Researcher: The surface in question is a run of loops, helices and neighbouring strand residues on an EthD domain-containing protein from Hypocreomycetidae. The binder is a 122-residue nanobody, numbered sequentially rather than by an antibody scheme.

The target is: MPSSTLTVLYPALKGEGDKFDLDYYLSTHMKIAREAWLGLGLINYQIINFTSGAAGAESAFSVAAVLTFDSADGAKSIGTAAETKAVLADVPNFTNVQPSLLFGDVREQWSKQ

The starting nanobody is: EVQLVESGGGVVQPGGSLRLSCAASGFTLSDFVMYWYRQAAGIERELIASILSRGSTDYADSVKGRFTISRDNSENTMYLQMNSLRAEDTGLYYCVKLLFLFFSGREPENVWGQGTLVTVSS

Predicted starting complex, target first:
């Protein structure tokens, strides 16, 4: 069964006015997202806090969420779902930086046994 | 419709104080990230203060300890208390409503007020 992903990328925090409250994001925002999207086919996600770029360079990004849905249209379907309103309304509670949203199809998933 | 109207600017001596107001209409101010920006002549707009929906605040180093952002939800109004004003604080001050880009194909377009002028001179 083809899966799809939504990747939410937050930029590096460059200015002194930039904020991203990771504790709130993990404890509260992601709970809101799970509750909103479980019924829309959400099957897993990872939250990545980027520590560096290649060769010790600074990362261009601070945080990513990679969310996997159980159908080819699942990730894109959340954009029009009424359930998504609560997720978006919570974003001002933890950040003032604009994320980038990337949609993808899962073409391969390999795991060590 | 959605509007932001700044007021409270004026001429003040160095070391003086001013309080700026940003009256919001067409939306609930406390549901959004709000900013104060300023712009001096010949310089790019500078973010100086922000307030998140939960009330968490942050400041540029240049104003930290001297400026305080706040809001009054019953008046749907945001404030900037400016103390110990310096000549370098002279500029046009804007309040800004942050608009997050999510599932739109459009570029983000924050909502800006018209600005209120602060002049610090002896």
């Amino acid at each position: 069964m083809p899966s799809s992903t939504l990747t939410v990328l937050y930029p590096a925090l460059k200015g002194e006015g930039d904020k991203f409250d990771l504790d709130y994001y993990l404890s509260t925002h992601m709970k809101i997202a799970r509750e909103a999207w479980l019924g829309l086919g959400l099957i897993n996600y990872q939250i990545i806090n980027f520590t560096s770029g290649a060769a010790g360079a600074e990362s261009a990004f601070s945080v990513a969420a990679v969310l996997t849905f159980d159908s080819a249209d699942g990730a894109k379907s959340i954009g029009t779902a009424a359930e998504t309103k609560a997720v978006l309304a919570d974003v001002p509670n933890f950040t003032n930086v604009q994320p980038s949203l990337l949609f993808g199809d899962v073409r391969e998933q390999w795991s060590k046994q | 419709e959605v509007q932001l109207v700044e007021s409270g600017g004026g001429v003040v001596q160095p070391g003086g104080s001013l309080r700026l107001s940003c009256a919001a209409s067409g939306f609930t101010l406390s549901d959004f990230v709000m900013y104060w920006y300023r712009q001096a002549a010949g310089i790019e707009r500078e973010l100086i203060a922000s307030i998140l929906s939960r009330g968490s605040t942050d400041y540029a180093d240049s104003v930290k300890g001297r400026f305080t952002i706040s809001r009054d939800n019953s008046e749907n109004t945001m404030y900037l208390q400016m103390n110990s004003l310096r000549a370098e604080d002279t500029g046009l001050y804007y309040c800004v409503k942050l608009l997050f880009l999510f599932f739109s194909g459009r570029e983000p377009e924050n909502v800006w007020g018209q600005g209120t002028l602060v002049t610090v001179s002896s």

Modeller: All structures and outcomes here are computed, not measured. The starting nanobody has no reliable predicted placement on the target.

Researcher: Is binding better after V33Y+R54S, or not?

Modeller: No, it is predicted to be worse than the start. The binder gains a bulky ring in CDR1 and loses a positive charge in CDR2. Neither design has a dependable pose, so contacts cannot explain the difference. The start remains the best design so far.

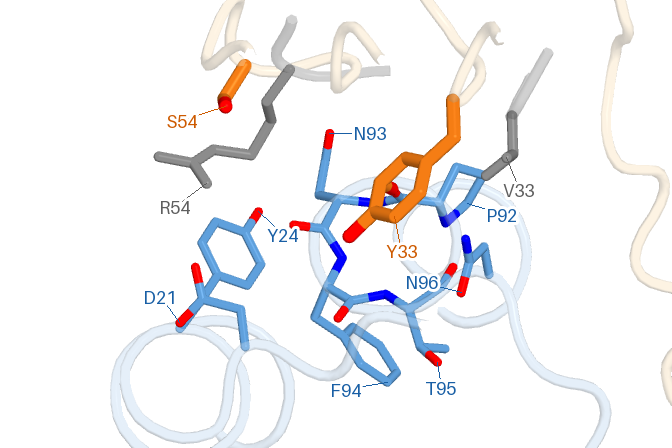
V33Y+R54S is shown with old side chains in gray, new ones in orange and target residues, including D21, Y24, P92 and N96, in blue. Dashes in these pictures mark polar contacts in a single prediction; some don't hold up in repeat predictions, and the text doesn't count them.

Researcher: Does the nanobody attach better with S53K+D58N?

Modeller: Yes, far better in the prediction, and both CDR2 substitutions carry forward. A defined pose appears. Binder K53 hydrogen-bonds to the backbone of target A89, shares a backbone-to-backbone bond with P92, and rests against P92 and N93. Lysine's long stem and charged tip plausibly suit this helical patch. Binder N58 only grazes target E16, G17 and D18, though this pair cannot separate the two contributions.

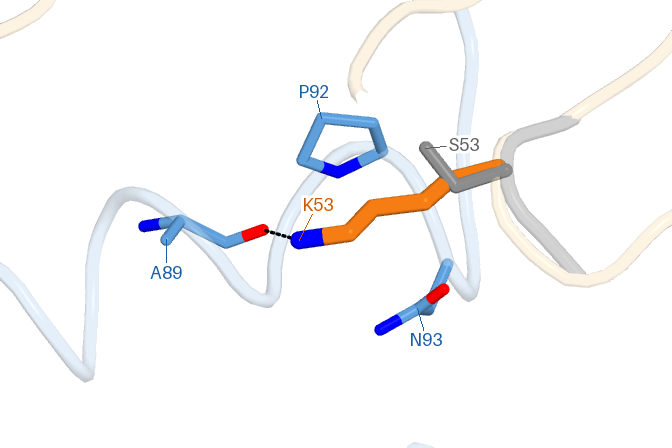
S53K is shown beside target A89, P92 and N93.

Researcher: Does F32Y+L99E compromise binding relative to the best design so far?

Modeller: No, it is a predicted improvement, and both are kept. Binder position 32, in CDR1, makes no consistent target contact with either ring. Position 99, in CDR3, bonds through its backbone to target Q98 before and after. Both side chains become more polar, but the contacts do not explain the gain.

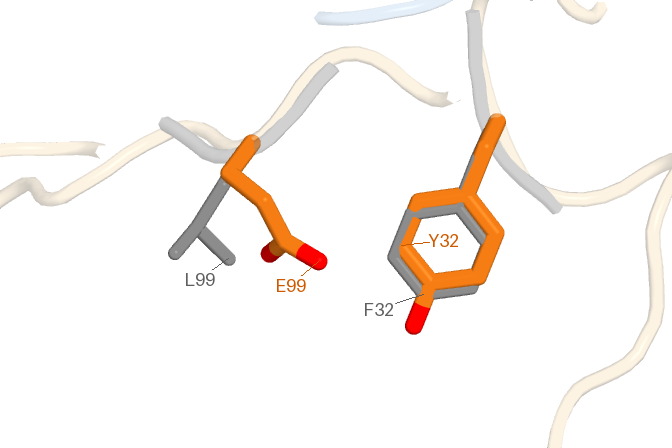
F32Y+L99E is shown with no target residue near enough to draw.

Researcher: Is V33L+T57Y beneficial, detrimental or neutral?

Modeller: Strongly detrimental to predicted binding, and no reliable pose remains. Binder V33 fits against target P92 and N96, while T57, in CDR2, just brushes target K19. Both replacements are larger, so crowding at either site is a possible cause.

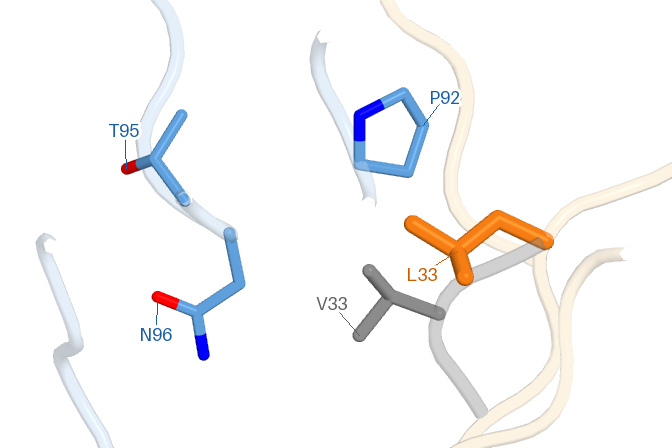
V33L is shown with target P92, T95 and N96.

Researcher: Is binding better after L52S+R54W?

Modeller: No, it is computed to be far worse, with the placement now uncertain. In the best design so far, binder L52 lies against target K19, F94 and T95. Binder R54 forms a salt bridge with target D21 and leans on Y24 and N93. Serine offers less packing surface and tryptophan has no charge, so either could undermine CDR2.

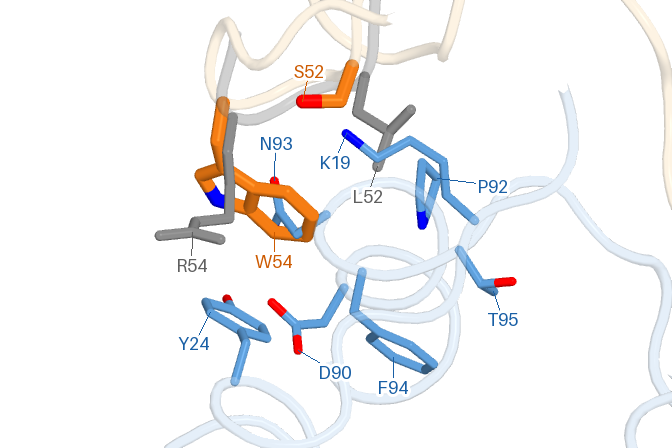
L52S+R54W is overlaid on the earlier design's pose, near target K19, Y24, N93, F94 and T95.

Researcher: With D31N+L52I, does the nanobody attach better than before?

Modeller: No, predicted attachment is about the same, and the pair is not kept. Binder position 31, in CDR1, skims target P92 either way. Binder I52 retains the contact with target K19 but drops those with F94 and T95. This suggests some latitude for a hydrophobic side chain of similar size.

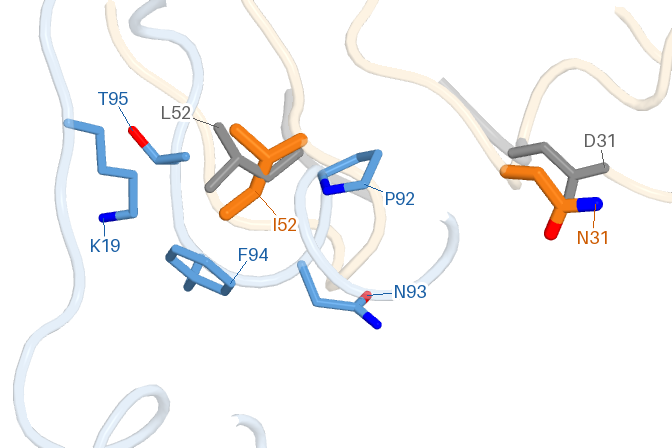
D31N+L52I is shown with target K19, P92, N93, F94 and T95.

Researcher: Does K53Y+F102Y compromise binding?

Modeller: Yes, severely, according to the prediction, which no longer settles on a pose. Tyrosine replaces the binder lysine that reaches the backbone of target A89. In CDR3, binder F102 sits against target L88, V91 and P99, a nonpolar patch where an added hydroxyl might lack a partner. Either change could be responsible.

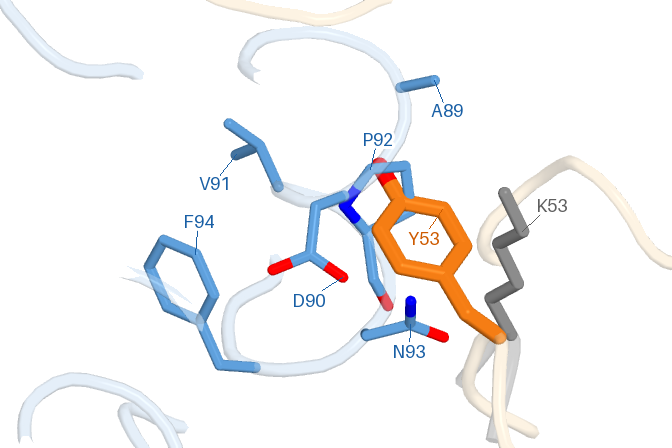
K53Y is overlaid on the earlier design's pose, beside target A89 through F94.

Researcher: Which label fits K53I+T57E: beneficial, detrimental or neutral?

Modeller: Detrimental, with a large predicted loss and no trustworthy placement. Isoleucine's side chain cannot reproduce lysine's hydrogen bond to target A89. Glutamate at binder position 57 might seem a good partner for target K19, which threonine only grazes, but any such attraction does not rescue the pair.

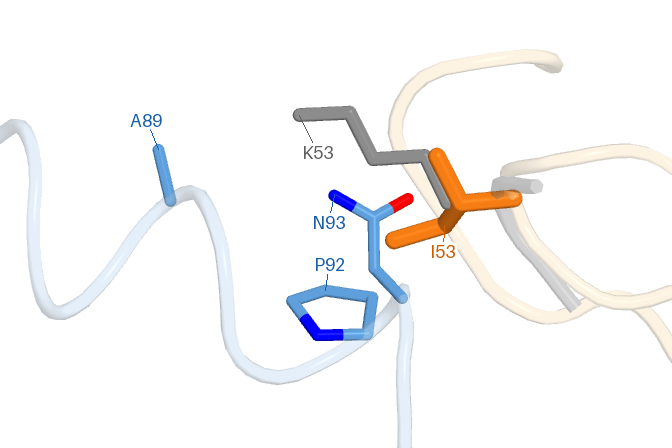
K53I is overlaid on the earlier design's pose, with target A89, P92 and N93.

Researcher: Is binding better after V33Y+L101N, or not?

Modeller: It is predicted to be far worse, and the pose becomes unreliable. Tyrosine may be too large for the space binder V33 occupies against target P92 and N96, consistent with the earlier enlargements there. Binder L101, in CDR3, bonds to target Q98 through its backbone. Asparagine could do that too, but might alter the loop's shape.

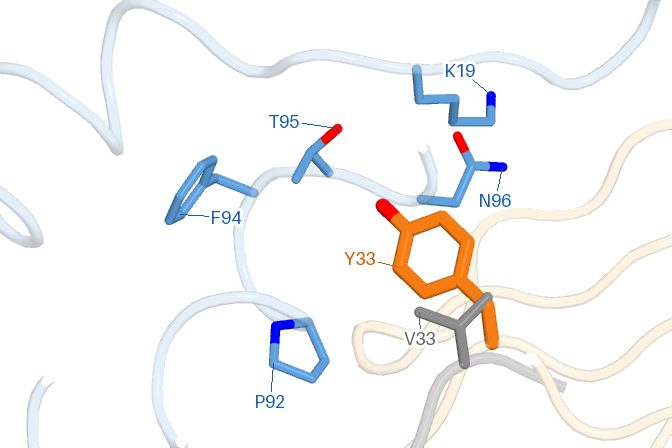
V33Y is shown among target K19, P92, F94, T95 and N96.

Researcher: Does R54N+F102W make the nanobody attach better?

Modeller: No, it is expected to attach far less well, and has no clear pose. Asparagine is short and neutral, so binder position 54 can no longer form a salt bridge with target D21. Tryptophan also asks the patch of target L88, V91 and P99 to accommodate a larger ring.

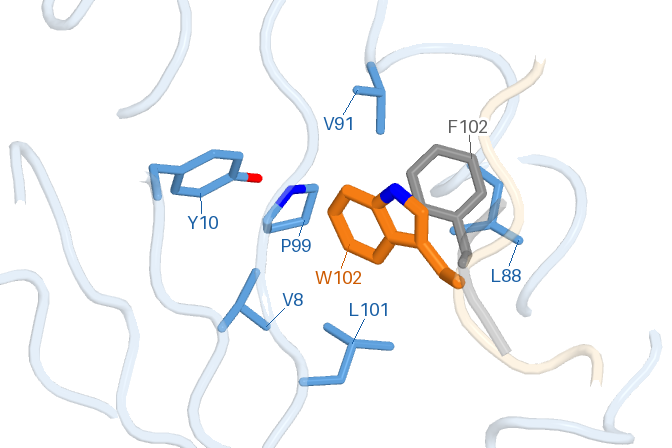
F102W is shown with target V8, Y10, L88, V91, P99 and L101.

Researcher: Does D31Y+F100R compromise binding relative to the best design so far?

Modeller: Yes, modelled binding falls sharply and the placement is unresolved. Binder D31 has only a glancing contact with target P92, whereas F100, in CDR3, nestles among target V91, P92, T95, N96, Q98 and P99. Putting a charge in place of that ring is probably costly, although the tyrosine may contribute.

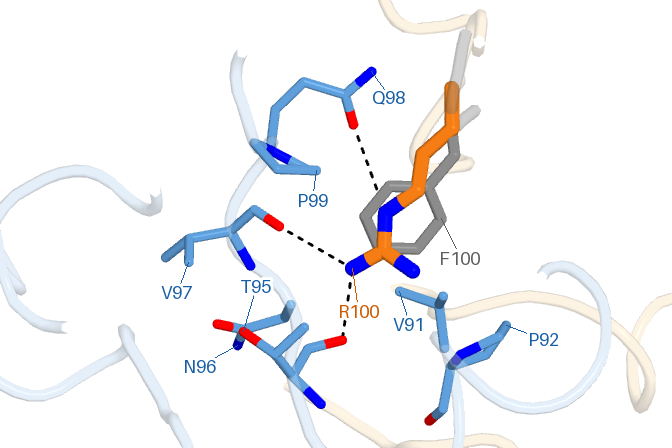
F100R is shown with target V91, P92 and T95 through P99.

Researcher: Would you call L98D+F102W beneficial, detrimental or neutral?

Modeller: Heavily detrimental in the prediction, with no dependable pose. Binder L98, in CDR3, rests on target N96, and aspartate trades that nonpolar surface for a charge that may be hard to bury. Binder position 102 again grows beside target L88, V91 and P99, so the cause is ambiguous.

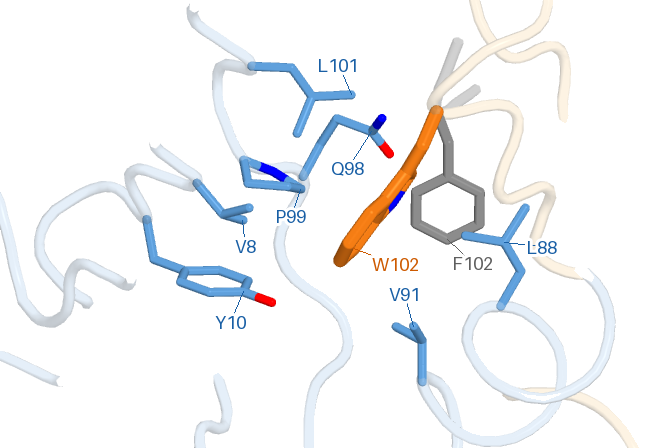
F102W is shown near target residues including Y10, L88, V91, Q98 and P99.

Researcher: Is binding better with K53M+F103T?

Modeller: No, it is computed to be far worse, and the nanobody cannot be placed reliably. Methionine keeps much of lysine's length but lacks the amine for bonding to target A89. Binder F103, in CDR3, covers a hydrophobic patch of target I78, G79, L88, L101 and F103. Threonine is probably too small and polar to replace it.

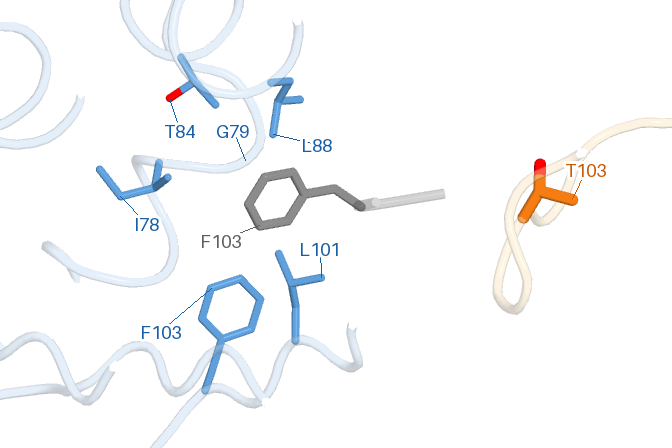
F103T is overlaid on the earlier design's pose, with target I78, G79, T84, L88, L101 and F103.

Researcher: After D31N+N58D, does the nanobody attach better?

Modeller: Yes, it is predicted to attach better, and this becomes the best design so far. Binder N31 skims target P92 as aspartate does. In the preceding best design, binder N58 bonds to the backbone of target E16 and lies against K19. The restored D58 keeps only the K19 contact, and binder D61 stops packing against E16. Aspartate may complement the lysine's charge, but no salt bridge appears, so the contacts leave the gain largely unexplained.

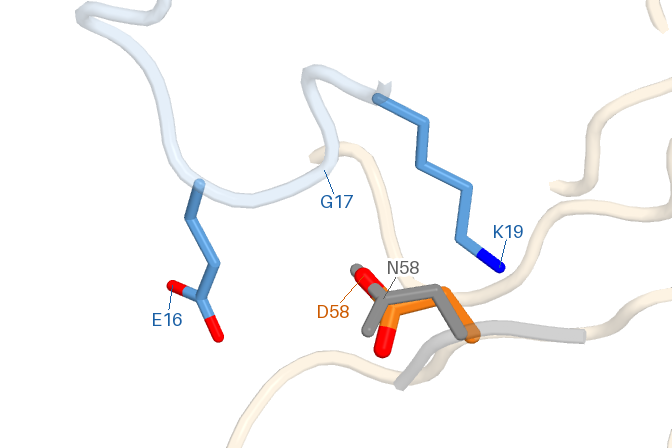
N58D is shown beside target E16, G17 and K19.

Researcher: Does F100L+F102W compromise binding?

Modeller: Yes, predicted binding is weaker, though a pose survives. Binder L100 touches target N96, V97 and Q98, giving up phenylalanine's contacts with V91, P92, T95 and P99. Binder W102 keeps its predecessor's partners and adds target V8, Y10 and L101. Elsewhere, binder R54 gains a bond to the backbone of target N93, while binder L52 leaves target F94 and binder E99 loses its bond to target Q98. The larger ring's wider reach apparently does not offset the losses.

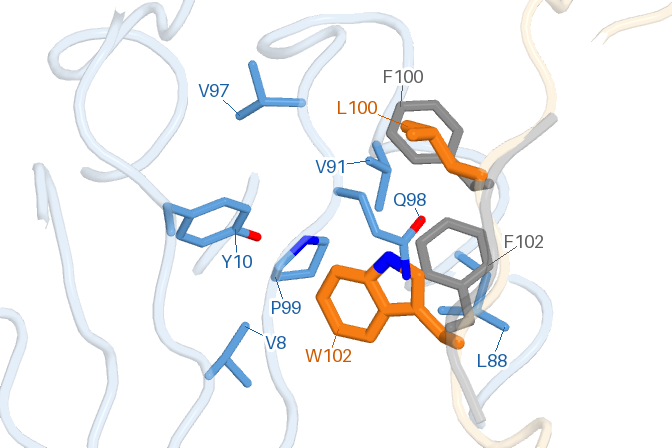
F100L+F102W is shown with target V8, Y10, L88, V91 and V97 through P99.

Researcher: Choose a label for R54Y+L101Q: beneficial, detrimental or neutral.

Modeller: Detrimental, as modelled. Binder Y54 still leans on target Y24 and N93, but loses the salt bridge to D21 and the backbone bond to N93. Binder Q101 keeps its backbone bond to target Q98, while E99 loses its own, and binder F103 picks up target T84. The missing charge is a plausible cause, though CDR3 changes too.

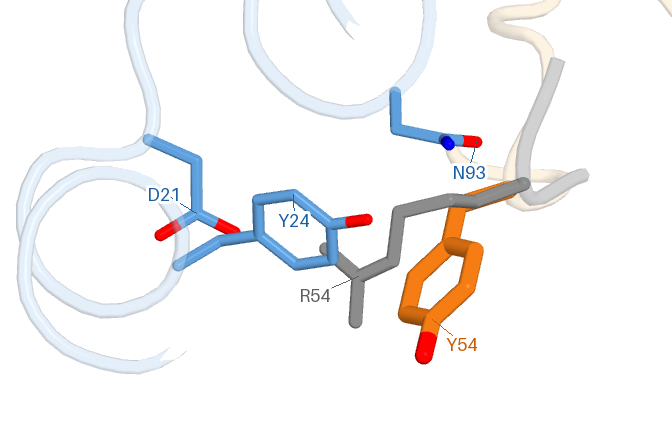
R54Y is shown with target D21, Y24 and N93.

Researcher: Is binding better after L98H+P108Q, or not?

Modeller: No, it is predicted to be worse. Binder H98 exchanges packing against target N96 for a hydrogen bond to its backbone. Further along CDR3, P108 rests on target Q98, whereas glutamine finds no steady partner. Binder D58 also parts from target K19, and binder F100 from target P99. The new bond seems a poor trade for that packing.

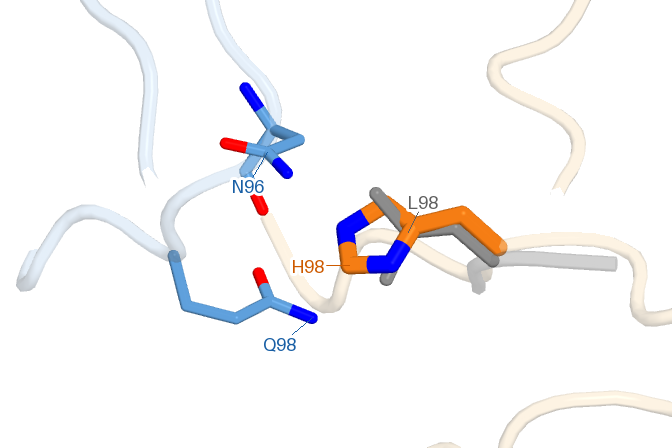
L98H is shown beside target N96 and Q98.

Researcher: Does the nanobody attach better with D58H+L101N?

Modeller: No, it is expected to attach far less well. Binder H58 leaves target K19 for E16 and G17, bonding to the G17 backbone. Binder N101 retains the backbone bond to target Q98, and binder F103 gains target T84. However, binder L52 loses target F94, binder R54 its backbone bond to target N93, and binder S56 its bond to target K19. That suggests a loosening across CDR2, which either substitution could cause.

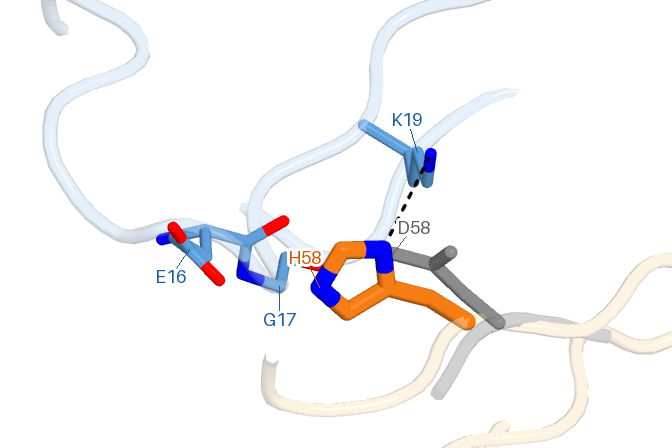
D58H is shown with target E16, G17 and K19.

Researcher: Which design ranks best overall?

Modeller: The one carrying D31N+F32Y+S53K+L99E relative to the start, with position 58 back at aspartate. Its predicted binding is far better than the start's, and its interface is confidently modelled.

Its sequence is: EVQLVESGGGVVQPGGSLRLSCAASGFTLSNYVMYWYRQAAGIERELIASILKRGSTDYADSVKGRFTISRDNSENTMYLQMNSLRAEDTGLYYCVKLEFLFFSGREPENVWGQGTLVTVSS

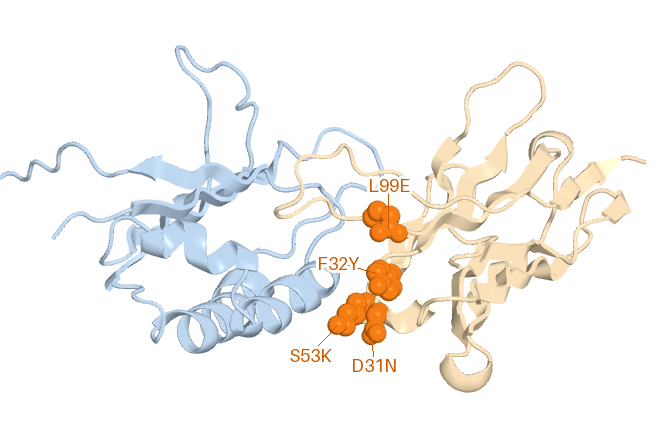
The whole complex shows the target in pale blue and the binder in pale orange, with side chains that differ from the start as orange spheres.

Researcher: What does this target want from a binder?

Modeller: The substitutions come in pairs, so individual preferences are inferences. In CDR2, the predictions favor long, positive side chains: K53 to reach the backbone of target A89, and R54 to pair with target D21. Around target K19, they favor a medium-sized hydrophobic residue at binder position 52, hydrogen bonds from S56 and the T57 backbone, and aspartate at 58.

In CDR3, they favor phenylalanines at 100, 102 and 103, spread over the largely nonpolar surface that includes target I78, L88, V91, P92 and P99. The backbones of binder E99 and L101 hold target Q98, with binder P108 resting against it. Binder V33 and L98 pack around target N96, which also hydrogen-bonds to binder Y35.

The predictions argue against enlarging binder V33, removing the charge at 53 or 54, and changing the size or polarity of those phenylalanines. They also disfavor designs that gain a hydrogen bond while giving up established packing.